Client: The target is DOPA 4,5-dioxygenase from a Vibrio bacterium.

Target sequence: MSLTSKIVHAERRYSVKEHEVKKRRLTISQHHKPNRHIMFHAHVYFPLKNIAQAEELKNRINAERRDVLTVFPLNMGLVGPHKMPMFEVHFANDDKGFTQWLNQARGDFPVLIHPIGDNDLIDHTEHAVWLGRELGVFEDKLS

Starting nanobody, numbered sequentially along the chain: QVQLQESGGGLVQPGGSLRLSCAASGTMHLSPAYGWYRQAPGKERELVASIHRGGKTVYAESVEGRFTISRDNVKNTLYLQMNSLKPEDTAMYYCRDFLRYSWGQGTQVTVSS

A model of the two together, with the target as the first chain:
């Protein structure tokens, strides 16, 4: 199963909470169906001892992946629900293989990839894809 | 510490237009990405549009072609131009600074016939 298919599976489960109110369209790998997700976040986690490697990866994404929307600076502390220092990348879709590229480039850094949907907790849990070690998130920060 | 203030909401007829503004206060550097979200009563909050460095933008399918996100880096102000408004656009609209994980207080848009 490709990384794109894992992201697509997360998108399908996005509507579990809302299934009684509205059926959302499924747009998995199908060229004619609209996609409800318009943006994804990738969070690249790093230990503080590996800041140089994290900065190098961030710079490499900026240089080699013009298809992403934004690469953010490193966060050295803990922000939001994240259990380690991280930097984030925003991207609209995986049409040019960003998630596969990132999986190869990340080395040992864990990565969380999630859609931007209408429920932060579901986005970061049921609809999330982890590359490498699955750290989880502080779920009580996502209400 | 950046505070966000939305304005420009109001009551408008279907087919009308509104321009929302989001002003950032303070002296902090500009965020590399901002977004507009909306929340209708009884619904969950959804991303409507985002704007990124280099002027790249993303729109929800439901607003594409009708809404335009933009920013003025001199005034440090984010805009959402909303044209061809529909009743389903009725919602509280929020701006978000993705760098600082912060939100504005919201501005109400009501589209009714």
């Amino acid at each position: 199963m490709s990384l794109t298919s894992k992201i697509v599976h997360a998108e399908r489960r996005y509507s579990v909470k809302e299934h009684e109110v509205k059926k959302r369209r499924l747009t998995i790998s199908q060229h004619h169906k609209p996609n409800r997700h318009i943006m994804f976040h990738a969070h690249v986690y790093f230990p503080l001892k590996n800041i140089a490697q994290a900065e190098e990866l961030k710079n490499r994404i900026n240089a080699e992946r013009r298809d992403v929307l934004t690469v953010f600076p490193l966060n050295m502390g803990l922000v939001g629900p994240h259990k380690m220092p991280m930097f984030e990348v925003h991207f609209a879709n995986d049409d040019k293989g960003f998630t596969q590229w990132l999986n190869q480039a990340r080395g040992d850094f864990p990565v969380l990839i999630h859609p931007i949907g209408d429920n932060d907790l579901i986005d970061h849990t049921e609809h999330a894809v982890w590359l490498g070690r699955e750290l989880g998130v502080f779920e009580d920060k996502l209400s | 510490q950046v505070q966000l203030q939305e304005s420009g909401g109001g009551l408008v007829q279907p087919g009308g237009s509104l321009r929302l503004s989001c002003a950032a206060s303070g002296t902090m550097h500009l965020s590399p990405a901002y977004g507009w979200y909306r929340q209708a009563p009884g619904k969950e909050r959804e991303l409507v549009a985002s704007i990124h460095r280099g002027g790249k933008t993303v729109y929800a399918e439901s607003v594409e072609g009708r809404f335009t996100i933009s920013r003025d880096n001199v005034k440090n102000t984010l805009y959402l131009q909303m044209n061809s408004l529909k009743p389903e656009d009725t919602a509280m609209y929020y701006c978000r600074d993705f760098l600082r994980y912060s939100w504005g207080q919201g501005t109400q848009v009501t589209v009714s016939s």

Consultant: All structures and effects on binding here are computed, with nothing measured in an assay.

Client: The first trial is p.Ser50Trp, in the nanobody's CDR2. What happens?

Consultant: It is predicted to be severely damaging. Ser50 only grazes the target's Met39, and with tryptophan no reliable binding arrangement emerges. Crowding is possible, but one substitution cannot establish that.

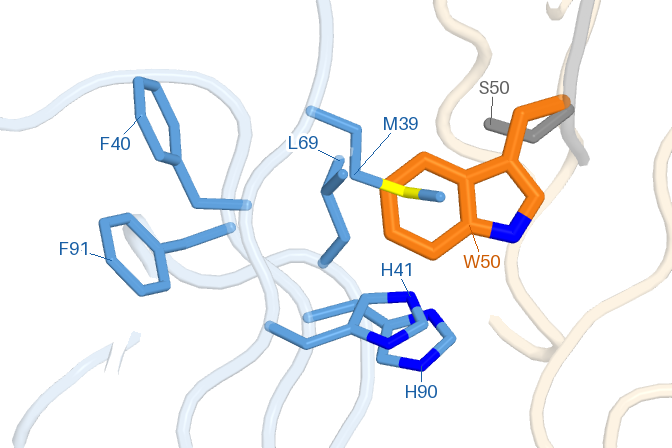
The p.Ser50Trp variant overlaid on the baseline pose near target Met39, His41, Leu69 and His90, with the old side chain gray, the new one orange and target residues blue. These views use one predicted model apiece and draw its polar contacts as dashes; the description keeps to bonds found in a majority of the models.

Client: What about p.Tyr101Ser, in CDR3?

Consultant: This is predicted to be tolerated, with little change. Tyr101 rests against target Val79 and hydrogen-bonds to His82 and Glu88, while serine makes no lasting contact. Those interactions seem dispensable, and the baseline stays.

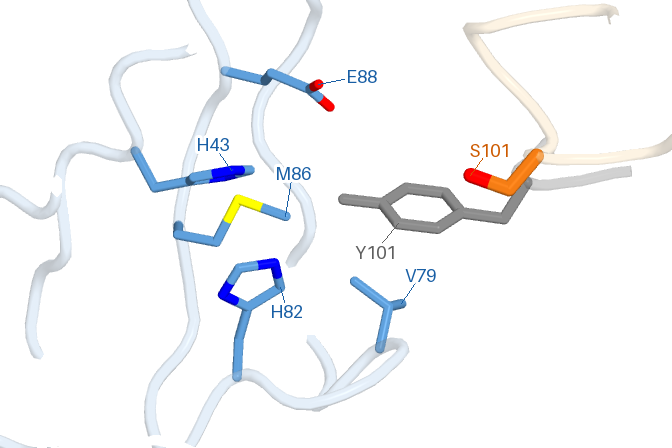
The p.Tyr101Ser site with target Val79, His82 and Glu88.

Client: And p.Phe98Gly, in the same loop?

Consultant: It is predicted to be heavily damaging. Phe98 lies against Met39, His41, Phe72 and His90 on the target's strands. Glycine leaves no side chain to cover that patch, and the complex becomes uncertain.

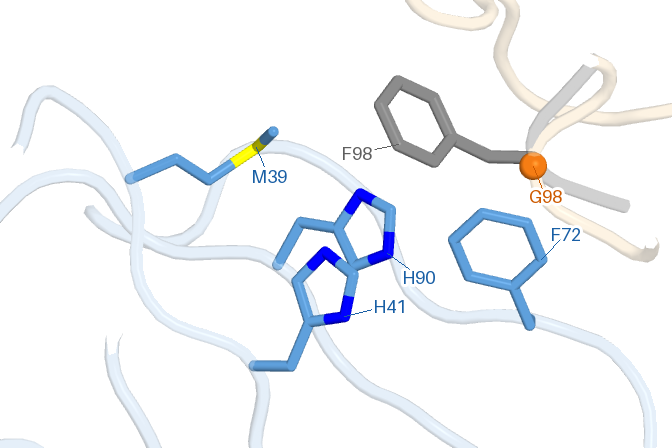
Target Met39, His41, Phe72 and His90 around p.Phe98Gly.

Client: How does p.Phe98Leu fare?

Consultant: It too is predicted to be severely damaging, with no dependable pose. Hydrophobicity alone appears insufficient: the target's phenylalanine and histidines may need a flat ring against them.

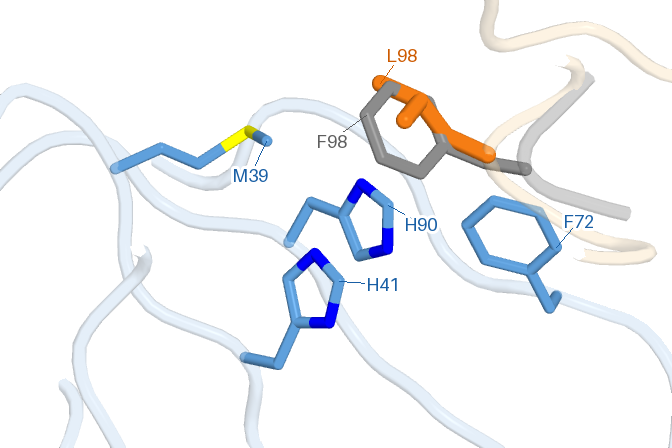
The p.Phe98Leu variant placed on the baseline pose beside target Met39, His41, Phe72 and His90.

Client: What does p.Lys56Arg do in CDR2?

Consultant: It is predicted to be tolerated, about level with the baseline, which stays. Lys56 hydrogen-bonds to the backbone of target Arg66 and Val68 and leans on Leu69. Arginine, also long and positive, keeps all this and adds a bond to Leu69's backbone, without evident benefit.

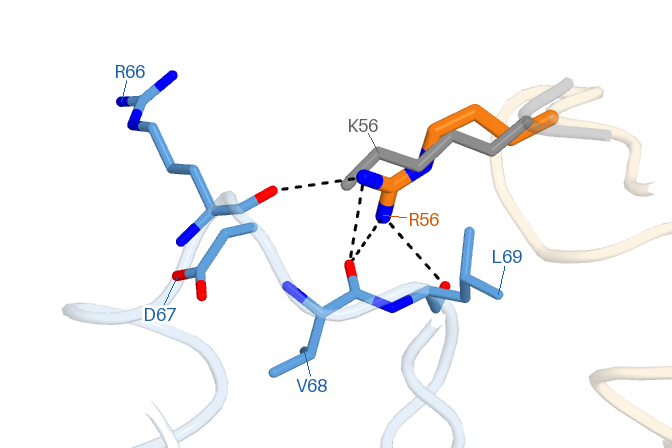
The p.Lys56Arg site with target Arg66, Val68 and Leu69.

Client: What about p.Ser50Ala?

Consultant: That is predicted to be badly damaging. Serine's light touch on target Met39 gives way to an uncertain complex. Since a smaller residue fares as poorly as tryptophan, bulk cannot explain both. The hydroxyl may matter, though the contacts don't show how.

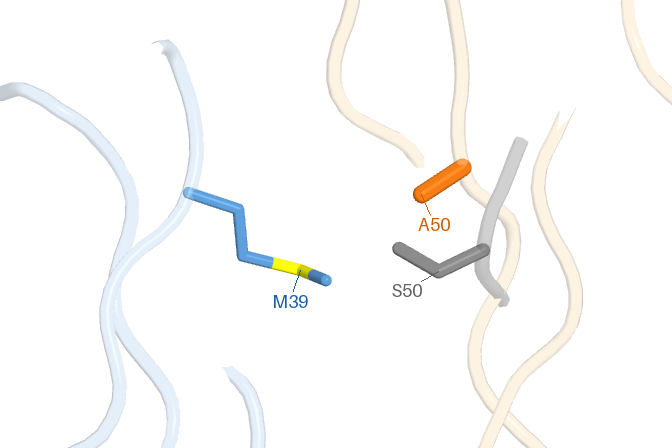
Target Met39 beside p.Ser50Ala.

Client: And p.Lys56Val?

Consultant: Valine is predicted to be damaging. It cannot make lysine's hydrogen bonds to the target backbone and hardly reaches Leu69. The nanobody also shifts, and its framework Leu47 loses contact with target Met39.

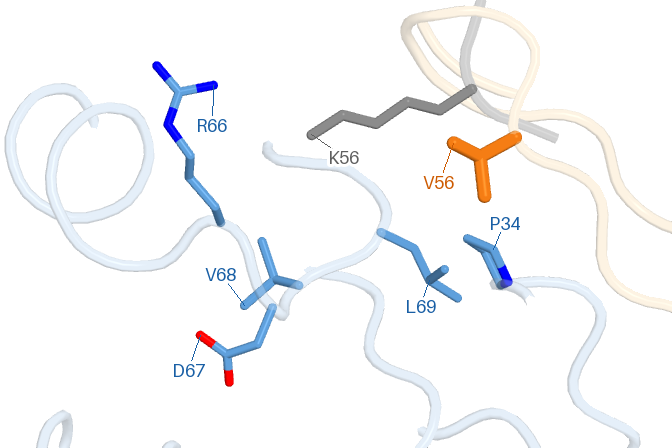
The p.Lys56Val substitution near target Arg66, Val68 and Leu69.

Client: How about p.Ala33Leu, in CDR1?

Consultant: It is predicted to be strongly damaging. Ala33 sets its methyl group against target Phe72, whereas leucine yields no trustworthy pose. The fit there may be too close for a larger group.

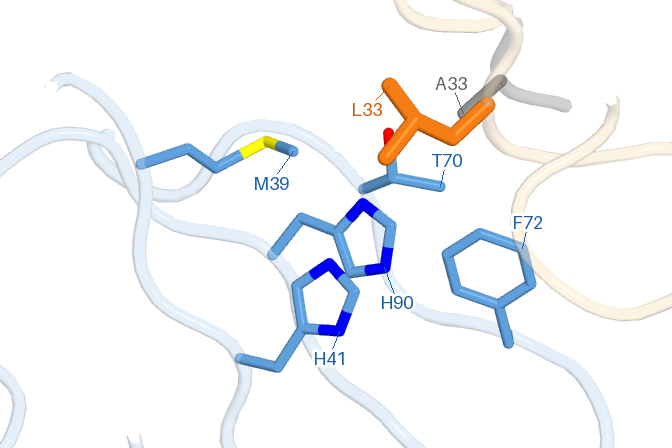
The p.Ala33Leu variant superimposed on the baseline pose near target Thr70, Phe72 and His90.

Client: What comes of p.Lys56His?

Consultant: A damaging effect is predicted. Histidine keeps the packing on target Leu69 but loses the bonds to Arg66 and Val68. Shorter and mostly uncharged, it probably serves those backbone carbonyls poorly.

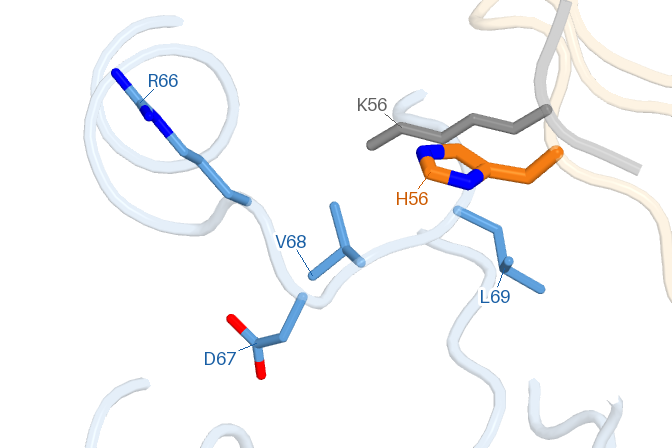
Target Arg66, Val68 and Leu69 around p.Lys56His.

Client: And p.Ala33Ser?

Consultant: Serine is predicted to be severely damaging, leaving the nanobody's placement unresolved. Together with leucine, this suggests that the spot against target Phe72 needs something both small and nonpolar.

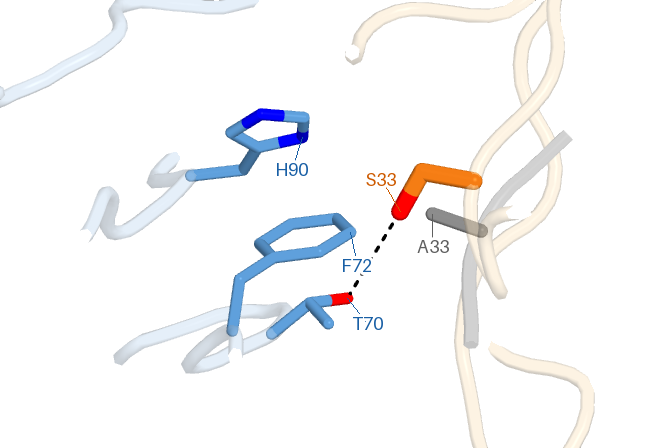
The p.Ala33Ser site with target Thr70, Phe72 and His90.

Client: What about p.Arg53Ser, in CDR2?

Consultant: This is predicted to be advantageous, and it becomes the baseline. Arginine and serine both merely brush target Leu69 and Thr70, so the contacts don't explain the gain. Shedding a long, charged side chain that does little at the interface might help.

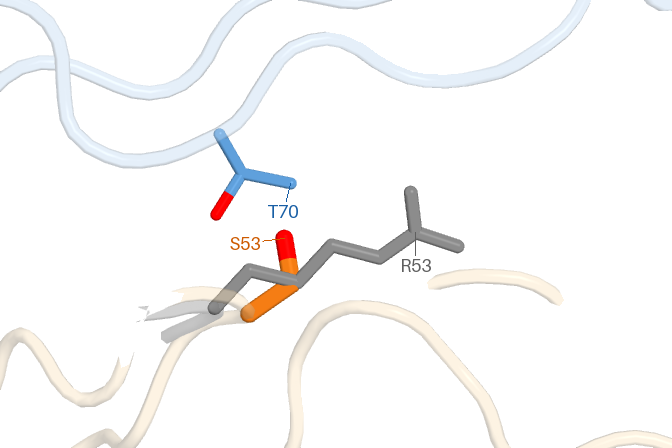
Target Thr70 beside p.Arg53Ser.

Client: With Ser53 in place, how does p.Lys56Ile do?

Consultant: It is predicted to be heavily damaging. Like valine, isoleucine loses the bonds to the target backbone and scarcely meets Leu69. Branched hydrocarbon seems a poor substitute for a long arm with a hydrogen-bonding tip.

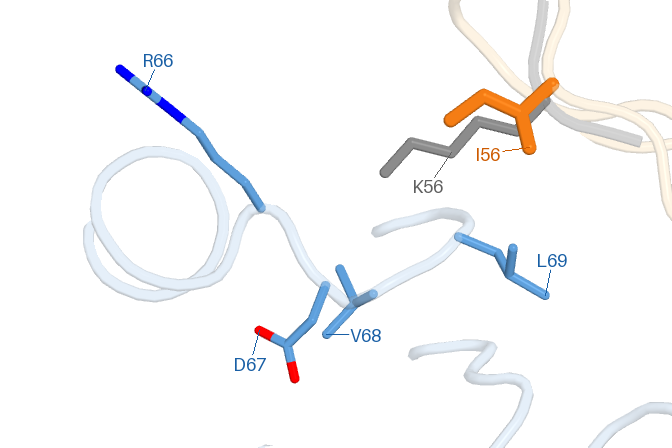
The p.Lys56Ile substitution near target Arg66, Val68 and Leu69.

Client: And p.Phe98Tyr?

Consultant: Tyrosine is predicted to be tolerated, making no real difference. It covers the same target residues, Met39, His41, Phe72 and His90, supporting the idea that the ring is what matters. The baseline keeps phenylalanine.

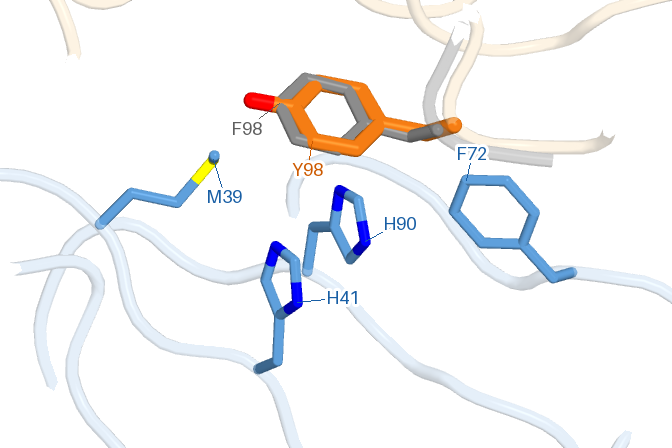
The p.Phe98Tyr site among target Met39, His41, Phe72 and His90.

Client: What happens with p.Tyr101Leu?

Consultant: A strongly damaging effect is predicted. In this baseline, Tyr101 contacts target Val79, Gly80, His82 and Met86 and hydrogen-bonds to His82 and Glu88. Leucine only skims Val79 and Gly80. Serine gives up the contacts harmlessly, so their loss is an incomplete explanation. A purely nonpolar group may suit this partly polar site badly, although the baselines also differ.

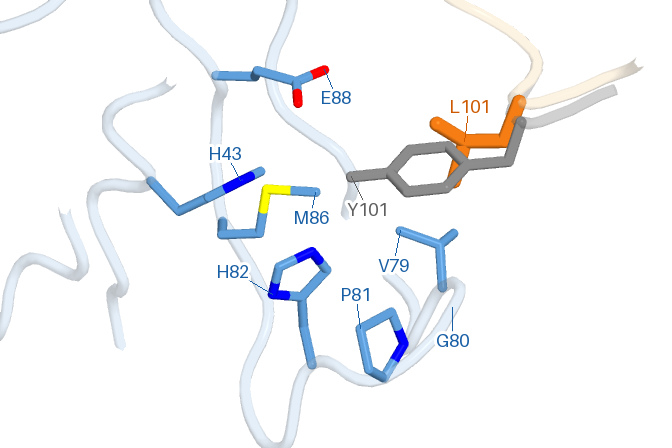
Target Val79, Gly80, His82, Met86 and Glu88 around p.Tyr101Leu.

Client: How about p.His52Tyr, in CDR2?

Consultant: It is predicted to be highly advantageous and joins Ser53 in the baseline. Both rings lie against target Leu69, Thr70 and His90, but the hydrogen bond moves from Thr70 to His90, plausibly through tyrosine's longer reach.

The pose also shifts. The nanobody's Pro32 trades target Thr70 for Pro73, and its Glu46 gains a salt bridge with target Arg12. Its Leu47 leaves target Ile38, and its Glu44 stops pressing on target Asp118, a like charge. The gain may come partly from this reseating.

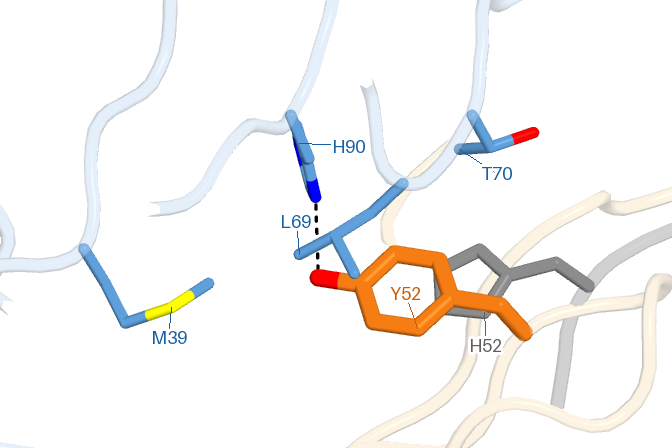
The p.His52Tyr site with target Met39, Leu69, Thr70 and His90.

Client: From there, what does p.Pro32Thr do in CDR1?

Consultant: It is predicted to be severely damaging. Pro32 nestles against target Phe72 and Pro73, while threonine gives no convincing complex. Proline's ring may provide both a packing surface and a restraint on the loop.

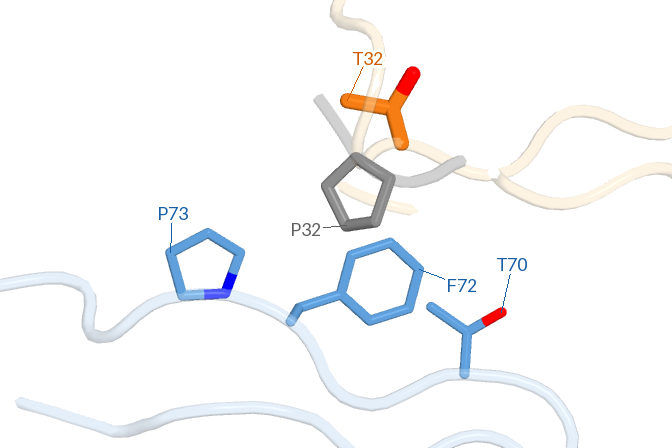
The p.Pro32Thr substitution near target Thr70, Phe72 and Pro73.

Client: And p.Pro32Leu?

Consultant: Leucine is likewise predicted to be very damaging, with no settled pose. As neither a polar nor a hydrophobic replacement works, proline's shape or rigidity is probably what counts beside target Phe72.

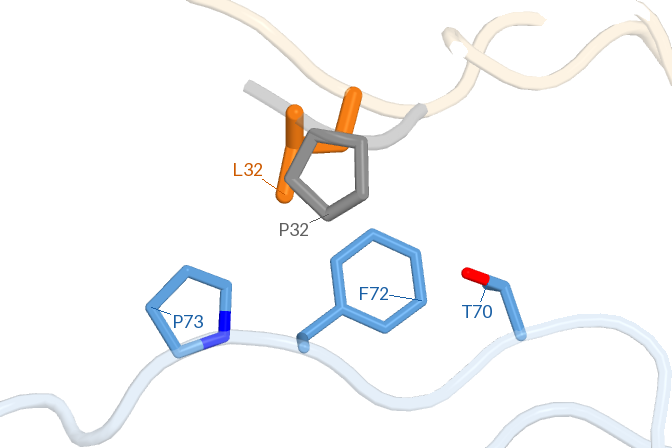
Target Thr70, Phe72 and Pro73 around p.Pro32Leu.

Client: Which design comes out best overall?

Consultant: The one carrying p.Arg53Ser and p.His52Tyr. It is predicted to be far better than the start, with a confidently modelled interface.

Final sequence: QVQLQESGGGLVQPGGSLRLSCAASGTMHLSPAYGWYRQAPGKERELVASIYSGGKTVYAESVEGRFTISRDNVKNTLYLQMNSLKPEDTAMYYCRDFLRYSWGQGTQVTVSS

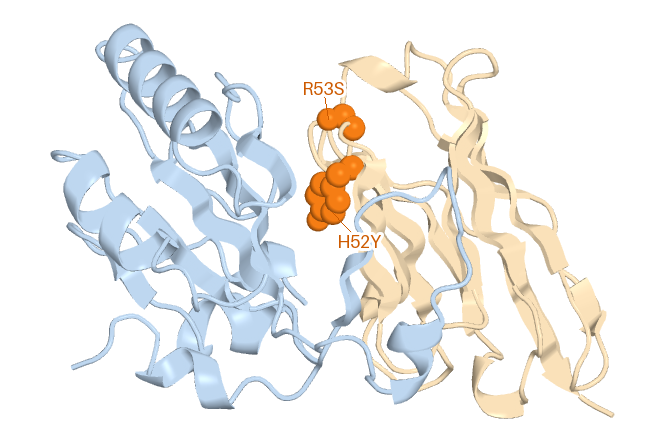
The whole final complex, with the target pale blue, the nanobody pale orange and the side chains that differ from the start as orange spheres.

Client: So what does this target want from a binder?

Consultant: The predictions favor close packing around the target's Phe72 and His90. On the nanobody, that means proline at 32, alanine at 33, phenylalanine or tyrosine at 98, and tyrosine at 52 to hydrogen-bond with His90. They also favor serine at 50 and serine over arginine at 53, for reasons the contacts leave open.

Nanobody position 56 prefers a long, positive side chain, although in the final model its lysine packs against target Glu18 and Leu69 without the earlier backbone bonds. Position 101 accepts tyrosine or, in the starting design, serine.

The final model also has backbone hydrogen bonds from nanobody Thr57, Tyr59 and Glu61 to target Lys17, Ser15 and Arg13. The nanobody's Glu46, Glu61 and Glu64 form salt bridges with the target's Arg12, Arg36 and Lys17, though no trial probes these positions.

The predictions argue against losing the aromatic ring at 98, adding bulk or polarity at 33, replacing Pro32 or Ser50, putting valine, isoleucine or histidine at 56, and placing leucine at 101.